The target is the biotin carboxyl carrier protein subunit of acetyl-CoA carboxylase, from Comamonadaceae; the sequence may be one domain of it.

Target: MKKIHSEISGSVWKVLVQPGQRVLAGEGLLIVESMKMEIPVDAPADGTVREVFVNEGEAVADGQWLVTLD

Starting antibody Fv, heavy chain then light chain, each numbered sequentially from its first residue: VH: EVQLQQSGAELVRAGSSVKMSCKASGYTFTDYYMNWVKQRPGQGLEWIGYISPDDGYIKYNEKFKGKTTLTVDKSSSTAYMQLRSLTSEDSAVYFCARGDILDGASLLDYWGQGTTLTVSS VL: DIQMTQTTSSLSASLGDRVTISCRASQDIDGNLNWYQQKPDGTVKLLIYYASNLYSGVPSRFSGSGSGTDYSLTISNLEQEDIATYFCQQYLITPFTFGGGTKLEIK

Predicted complex (target, then binder):
Amino acid sequence: MKKIHSEISGSVWKVLVQPGQRVLAGEGLLIVESMKMEIPVDAPADGTVREVFVNEGEAVADGQWLVTLD
Amino acid sequence: EVQLQQSGAELVRAGSSVKMSCKASGYTFTDYYMNWVKQRPGQGLEWIGYISPDDGYIKYNEKFKGKTTLTVDKSSSTAYMQLRSLTSEDSAVYFCARGDILDGASLLDYWGQGTTLTVSS
Amino acid sequence: DIQMTQTTSSLSASLGDRVTISCRASQDIDGNLNWYQQKPDGTVKLLIYYASNLYSGVPSRFSGSGSGTDYSLTISNLEQEDIATYFCQQYLITPFTFGGGTKLEIK
């Protein structure tokens, strides 16, 4: 189990994955809009998405737990 | 009630290291970040870094990365900060502060009383 | 790093006054700003988060406003216990940074 934390504050622009989805290292999980940029949050390793805790349009903060990978 | 009890004042020699503690009570220690903040007399506040007791997720202010080590002991609900290679620039009050995520904000909602560090040459 | 500037380092006001403390960010921080109070004894409390949200237990005479680069803390009906130094802090991106503080004194 690996927790994926936001590295920046902003808002969720897109969620690219859903629970149960297999991902590879480097694959995009979601996109945060911050500082007028679209900043991807990528998988650090291969895994399966267990849970996504945020929705598109939601405010997120630096350090916030976004996704759990198995 | 939430409390952060910091270790007592320290008087140490330049060149040495110090490790100070922040004991948490009144909440689930692993649910919140622990932040550390430096305040020199008559100066503002400088954020040092944070650590998640849950998974060890950690960020440092780059200015402090070679100076400091943040750790936690989950069994005692205690956070630690070690400062190394001490100089007079390290003389300050150091706070621990509980980090929370609330409504999309990252905030420091409860602060310890501060630990005064004095570095003698 | 995002620089936070509180140009007023010290101000004096009378009991019952309305006081506004300003904070400016070196870039747009989109409301990712908190306000803290440090009492003379050194104790620190969170007052306002996300620019304008009143933290639980904080008296309603405190309010926050602003957007972009410019933010304010307002204290209405100033009380003796409000003698403190007030700091803004951005959390848009690490390192989190604080303003230099505004010391409030009662005349």

Structures and outcomes here are computed, not measured: a structure prediction model scores each modelled interface, and every statement about binding rests on that.

## Step 1: light-chain I93K

Problem: The parent is the starting design. Is there any binding benefit from I93K, in light-chain CDR-L3?

Solution: None is predicted. The mutation is a large liability, and the parent stays as it is. In the parent, light-chain Ile93 packs against the target's Ile8, one greasy side chain against another. With Lys93 the model no longer settles on a reliable placement, so there are no new contacts to read. A likely reason is that a charged lysine is a poor substitute for isoleucine beside a hydrophobic neighbor.

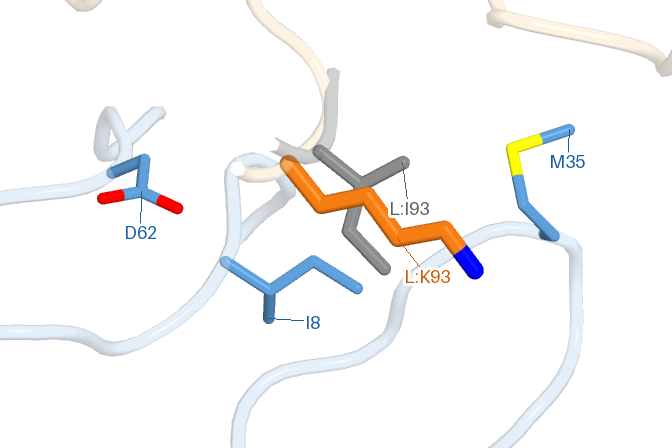
Light-chain I93K, with the old side chain in gray, the new one in orange and target residues Ile8, Met35 and Asp62 in blue. Throughout, dashed lines are the polar contacts of just the one model drawn; the text goes by what most predictions agree on, which may be fewer bonds.

## Step 2: heavy-chain Y50R

Problem: Does Y50R, in heavy-chain CDR-H2, make this binder a weaker binder of the target?

Solution: No, a stronger one is predicted, and Arg50 is carried into the new parent. Heavy-chain Tyr50 hydrogen-bonds to the target's Asp62. Arg50 forms a salt bridge with that residue and also hydrogen-bonds to its backbone. Elsewhere, heavy-chain Asp55 loses its hydrogen bond to the target's His5, while heavy-chain Ser106 gains one to the backbone of Asp62. The gain probably reflects charge: arginine is positive and aspartate negative.

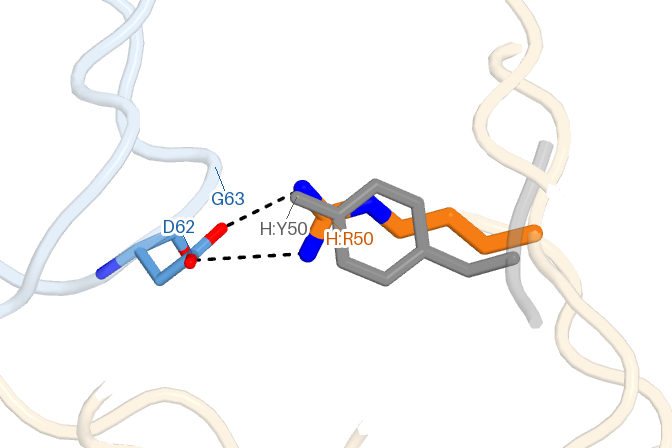
Heavy-chain Y50R, shown with target residues Asp62 and Gly63.

## Step 3: heavy-chain R50Y with G104L

Problem: Two heavy-chain mutations arrive together: R50Y, which restores the starting residue in CDR-H2, and G104L in CDR-H3. Do they weaken the interaction between the binder and the target?

Solution: Yes, the model predicts a much weaker interaction, and neither mutation is kept. In the parent, Arg50 holds the target's Asp62, while Gly104 sits lightly against Ala59, Val60, Ala61 and Gln64. The double variant has no dependable predicted placement, so its contacts cannot explain the result. Nor can this step divide the blame between losing arginine and adding a bulky leucine.

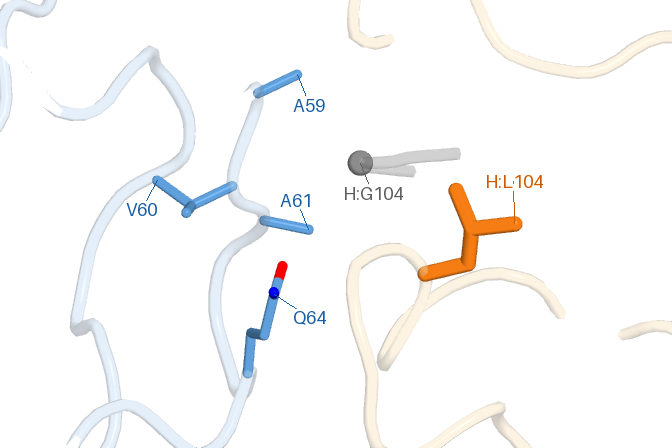
Heavy-chain G104L, with the variant laid onto the earlier design's pose, near target residues Ala59, Val60, Ala61 and Gln64.

## Step 4: heavy-chain R50K with I101V

Problem: True or false: compared with the parent, heavy-chain R50K in CDR-H2 plus I101V in CDR-H3 changes binding to the target very little.

Solution: False; predicted binding deteriorates badly, and the parent is unchanged. Lys50 keeps the salt bridge with the target's Asp62 but not arginine's hydrogen bond to that residue's backbone. Val101 still packs on the target's Gln64, as Ile101 does. The light chain also loses contacts, including the packing of Tyr91 on Ala61. The lost hydrogen bond may matter, but the two mutations are not separated here.

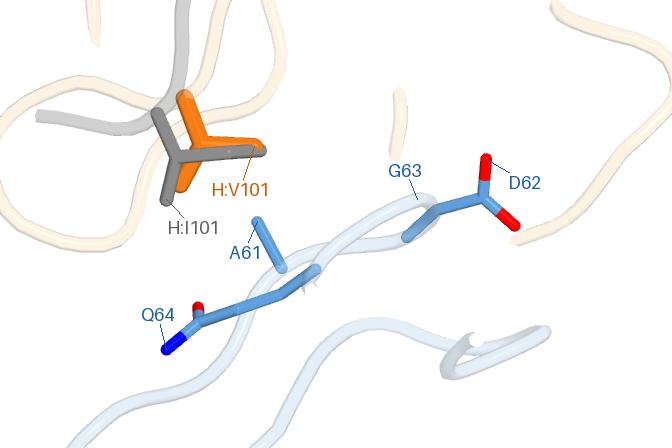
Heavy-chain I101V, shown with target residues Ala61, Asp62, Gly63 and Gln64.

## Step 5: heavy-chain G104T

Problem: Does G104T, in heavy-chain CDR-H3, make this binder a better binder?

Solution: No, a worse one by prediction, so Gly104 stays. The glycine only grazes the target, yet Thr104 makes a backbone hydrogen bond to the target's Gln64. Its neighbors shift too: heavy-chain Leu102 gains packing on the target's Phe53, while Ile101 gives up its packing on Gln64. Contacts are gained as well as lost, so the tally does not explain the decline. One possibility is that this tight spot has little room for a side chain.

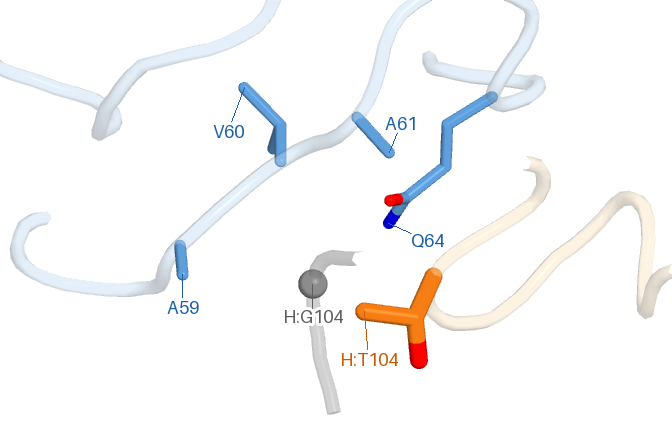
Heavy-chain G104T, shown with target residues Ala59, Val60, Ala61 and Gln64.

## Step 6: heavy-chain R50E

Problem: I need a binder at least as good as the parent. Does the variant with R50E, in heavy-chain CDR-H2, clear that bar?

Solution: No, it is predicted to fall far short, and Arg50 is retained. The parent's arginine pairs with the target's Asp62 through a salt bridge and a hydrogen bond to its backbone. With Glu50, the model gives no trustworthy placement. Charge offers a plausible reason: glutamate is negative, as Asp62 is, so attraction would give way to repulsion.

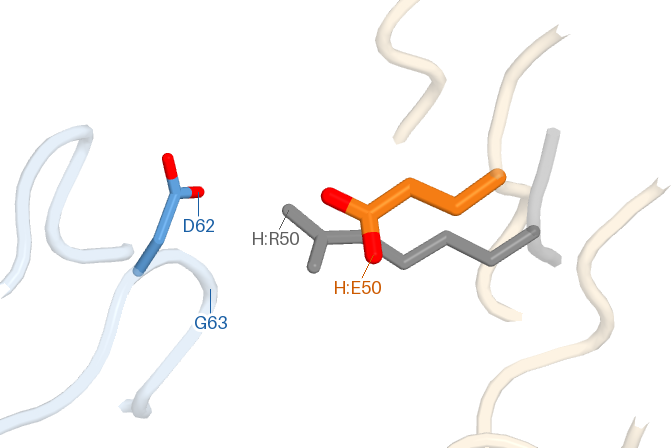
Heavy-chain R50E, shown with target residues Asp62 and Gly63.

## Step 7: heavy-chain Y33T with light-chain D28F

Problem: Is there any binding benefit from pairing heavy-chain Y33T, in CDR-H1, with light-chain D28F, in CDR-L1?

Solution: None is predicted; the pair is a liability, and neither mutation is kept. Heavy-chain Tyr33 packs on the target's Gly63 and hydrogen-bonds to its backbone, whereas Thr33 has no lasting contact. Light-chain Asp28 touches nothing consistently, and Phe28 gains packing on the target's Met35. Heavy-chain Arg50 also loses its hydrogen bond to the backbone of Asp62. The new aromatic contact evidently does not make up for the losses, though the pair leaves each mutation's share unknown.

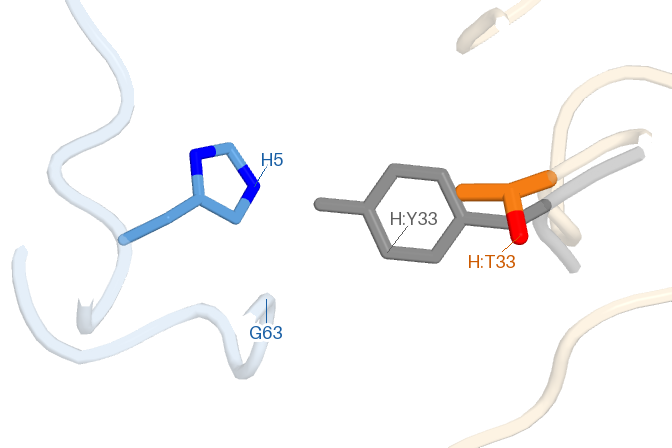
Heavy-chain Y33T, shown with target residues His5 and Gly63.

## Step 8: heavy-chain Y57K with S106F

Problem: Does the heavy-chain pair Y57K, in CDR-H2, and S106F, in CDR-H3, make this binder a weaker binder of the target?

Solution: No, a stronger one is predicted, and both mutations join the parent. The direct contacts do not show why. Tyr57 packs on the target's His5, but Lys57 has no lasting contact. Ser106 hydrogen-bonds to the backbone of Asp62, but Phe106 only brushes Ala61 and Asp62. The gains lie nearby: heavy-chain Arg50 now packs on Asp62, and heavy-chain Lys59 forms a salt bridge with Asp62 and a hydrogen bond to the backbone of Glu7. Which mutation helps remains open.

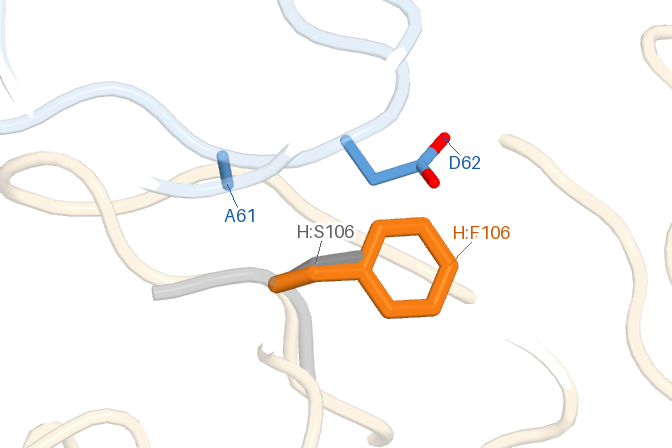
Heavy-chain S106F, shown with target residues Ala61 and Asp62.

## Step 9: heavy-chain R50K

Problem: Does R50K, now made alone in heavy-chain CDR-H2, weaken the interaction between the binder and the target?

Solution: Yes, the predicted interaction is far weaker, and arginine stays. In the parent, Arg50 forms a salt bridge with the target's Asp62, packs on it and hydrogen-bonds to its backbone. For Lys50 the model finds no convincing placement. Lysine is also positive, so charge alone seems not to be enough; arginine's larger, flatter end group may be what suits this spot.

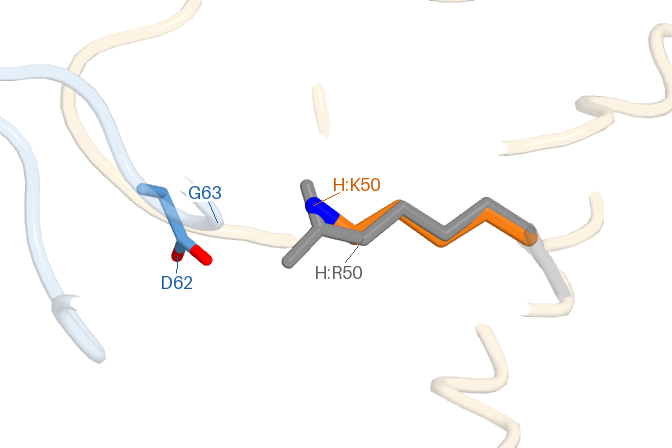
Heavy-chain R50K, with the variant laid onto the earlier design's pose, near target residues Asp62 and Gly63.

## Step 10: light-chain T94V

Problem: True or false: compared with the parent, T94V in light-chain CDR-L3 changes binding to the target very little.

Solution: False; predicted binding improves, and Val94 enters the parent. The contacts at this position give little explanation, since Thr94 and Val94 both touch the target's Asp62 only lightly. The one recorded gain is elsewhere, where heavy-chain Lys59 now packs on Asp62. Valine is close to threonine in size but less polar, which may suit a position that makes no side-chain hydrogen bond here.

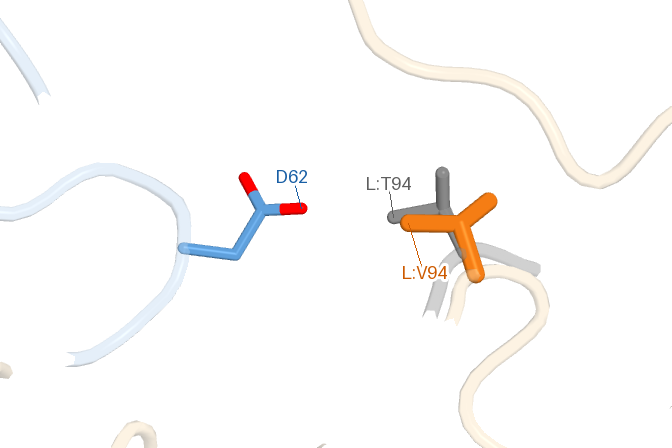
Light-chain T94V, shown with target residue Asp62.

## Step 11: heavy-chain G104S

Problem: Does G104S, in heavy-chain CDR-H3, make this binder a better binder?

Solution: No, a worse one is predicted, and the glycine remains. This happens despite added contacts: Ser104 packs on the target's Ala59 and hydrogen-bonds to its backbone, where Gly104 has only light touches. Heavy-chain Ile101 also gains packing on Gly63. The contacts therefore do not explain the result. Even a small side chain may disturb the loop here.

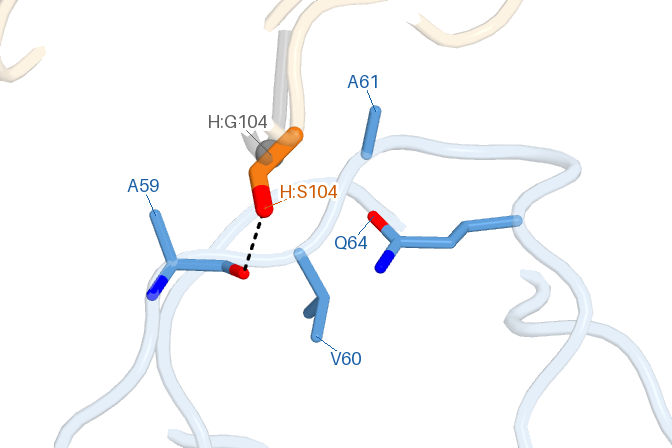
Heavy-chain G104S, shown with target residues Ala59, Val60, Ala61 and Gln64.

## Step 12: heavy-chain R50Y

Problem: I need a binder at least as good as the parent. Does the variant with R50Y alone, in heavy-chain CDR-H2, clear that bar?

Solution: No, it falls far short by prediction, and Arg50 is kept. Tyr50 still hydrogen-bonds to the target's Asp62, but the salt bridge, the packing and the hydrogen bond to that residue's backbone all go. Tyrosine is polar but uncharged, so it probably cannot replace arginine's attraction to the acid.

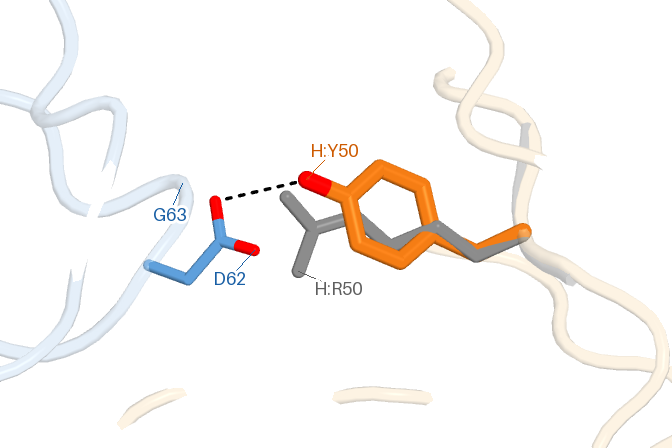
Heavy-chain R50Y, shown with target residues Asp62 and Gly63.

## Step 13: heavy-chain G104L with light-chain L92R

Problem: Is there any binding benefit from combining heavy-chain G104L, in CDR-H3, with light-chain L92R, in CDR-L3?

Solution: None is predicted; the combination is a severe liability, and the parent stands. Gly104 lies lightly against the target's Ala59, Val60, Ala61 and Gln64, while light-chain Leu92 packs on Ser9 and Met35. Neither new side chain is placed reliably. Putting a charge where leucine meets methionine is unpromising, but the two mutations cannot be judged separately.

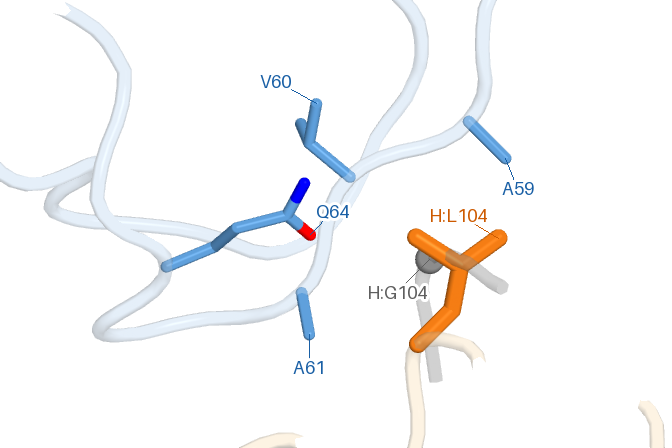
Heavy-chain G104L, shown with target residues Ala59, Val60, Ala61 and Gln64.

## Step 14: heavy-chain Y33Q

Problem: Does Y33Q, in heavy-chain CDR-H1, make this binder a weaker binder of the target?

Solution: Yes, weaker by prediction, so Tyr33 stays. The tyrosine packs on the target's Gly63 and hydrogen-bonds to its backbone; Gln33 merely skims that glycine. Heavy-chain Arg50 also loses its hydrogen bond to the backbone of Asp62. Glutamine is polar but lacks an aromatic ring, which may be why it cannot cover the same surface.

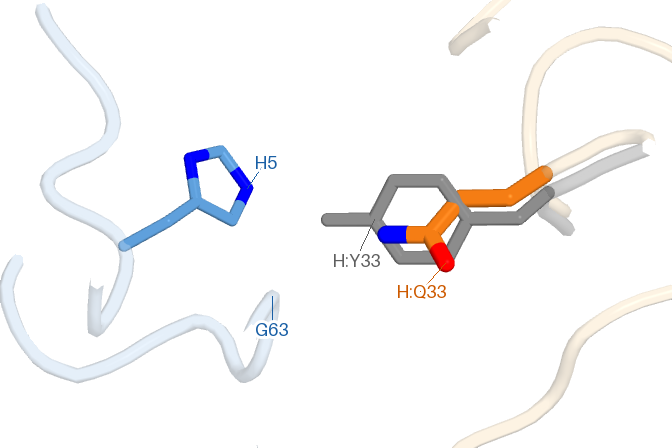
Heavy-chain Y33Q, shown with target residues His5 and Gly63.

## Step 15: light-chain F96R

Problem: Does F96R, in light-chain CDR-L3, weaken the interaction between the binder and the target?

Solution: Yes, the predicted interaction weakens greatly, and Phe96 is retained. Phe96 packs on the target's Asp62, and Arg96 replaces that with a salt bridge. At the same time, heavy-chain Arg50 loses both its packing on Asp62 and its hydrogen bond to that residue's backbone. A likely reading is that two positive arginines compete for one acid.

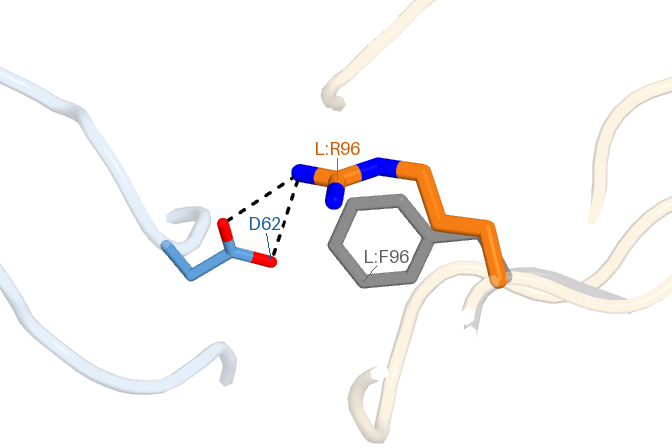
Light-chain F96R, shown with target residue Asp62.

## Step 16: light-chain L92G

Problem: True or false: compared with the parent, L92G in light-chain CDR-L3 changes binding to the target very little.

Solution: False; predicted binding deteriorates sharply, and Leu92 stays. Leucine packs on the target's Ser9 and Met35, while Gly92 just grazes Ser9. Light-chain Tyr91 gains packing on Ala61, but light-chain Phe96 loses its packing on Asp62. Glycine has no side chain to fill the space, which probably accounts for much of the loss.

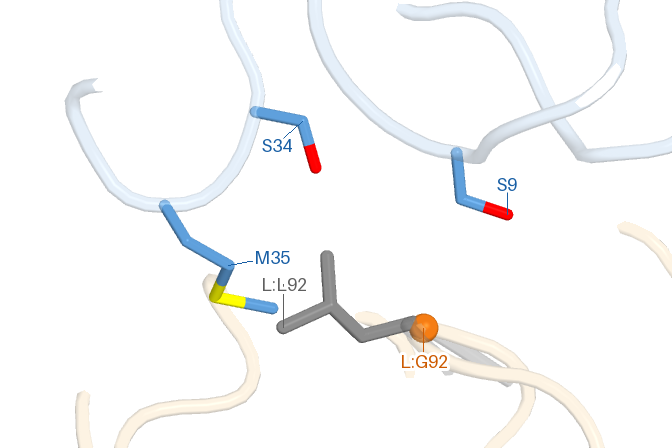
Light-chain L92G, shown with target residues Ser9, Ser34 and Met35.

## Step 17: light-chain L92F

Problem: Does L92F, in light-chain CDR-L3, make this binder a better binder?

Solution: No, a far worse one by prediction, and the parent keeps Leu92. Phe92 makes a backbone hydrogen bond to the target's Ser9 but loses leucine's packing on Ser9 and Met35. Light-chain Phe96 again lets go of Asp62. Phenylalanine is hydrophobic too, so greasiness alone does not suffice; its larger, rigid ring may simply fit poorly.

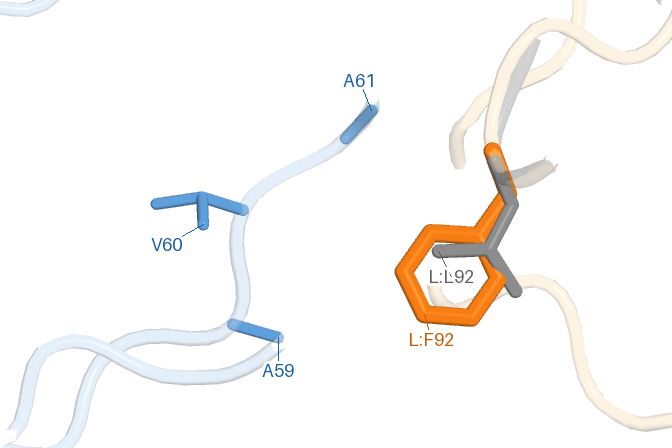
Light-chain L92F, with the old binder laid onto the new pose, near target residues Ala59, Val60 and Ala61.

## The final design

The best design is the parent left after step 10. It carries heavy-chain Y50R, Y57K and S106F and light-chain T94V, and is predicted to bind far better than the start.

Final design, heavy chain then light chain: VH: EVQLQQSGAELVRAGSSVKMSCKASGYTFTDYYMNWVKQRPGQGLEWIGRISPDDGKIKYNEKFKGKTTLTVDKSSSTAYMQLRSLTSEDSAVYFCARGDILDGAFLLDYWGQGTTLTVSS VL: DIQMTQTTSSLSASLGDRVTISCRASQDIDGNLNWYQQKPDGTVKLLIYYASNLYSGVPSRFSGSGSGTDYSLTISNLEQEDIATYFCQQYLIVPFTFGGGTKLEIK

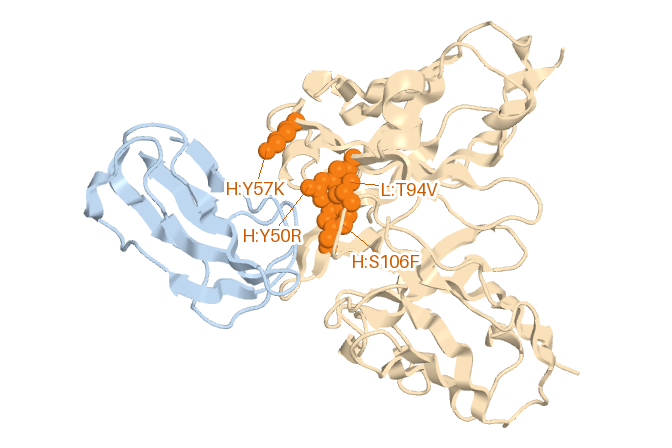
The whole final complex, with the target in pale blue, the binder in pale orange and the side chains that differ from the start as orange spheres.

## What this target wants from a binder

The predictions favor arginine at heavy-chain position 50, facing the target's Asp62. Tyrosine, lysine and glutamate all fare worse there, so neither polarity nor positive charge alone appears sufficient. Adding a second arginine at light-chain position 96 is also unfavorable; phenylalanine is preferred.

Light-chain position 92 favors leucine against the target's Ser9 and Met35. Glycine and phenylalanine each fail alone, and arginine fails alongside another mutation. At neighboring position 93, isoleucine is favored over lysine.

Heavy-chain position 33 favors tyrosine against Gly63: glutamine is worse alone, and threonine is worse in a pair. Heavy-chain position 104 favors glycine. Serine and threonine are worse even though they add contacts, and leucine appears only in failed pairs, so more contacts need not mean better predicted binding.

Some lessons stay partial. Heavy-chain Lys57 and Phe106 help as a pair, with no separate credit, and light-chain Val94 helps for reasons the contacts barely show. Heavy-chain Asp54, which pairs with the target's Lys3, and Lys59, which pairs with Glu7 and Asp62, look worth keeping, but no step tests them.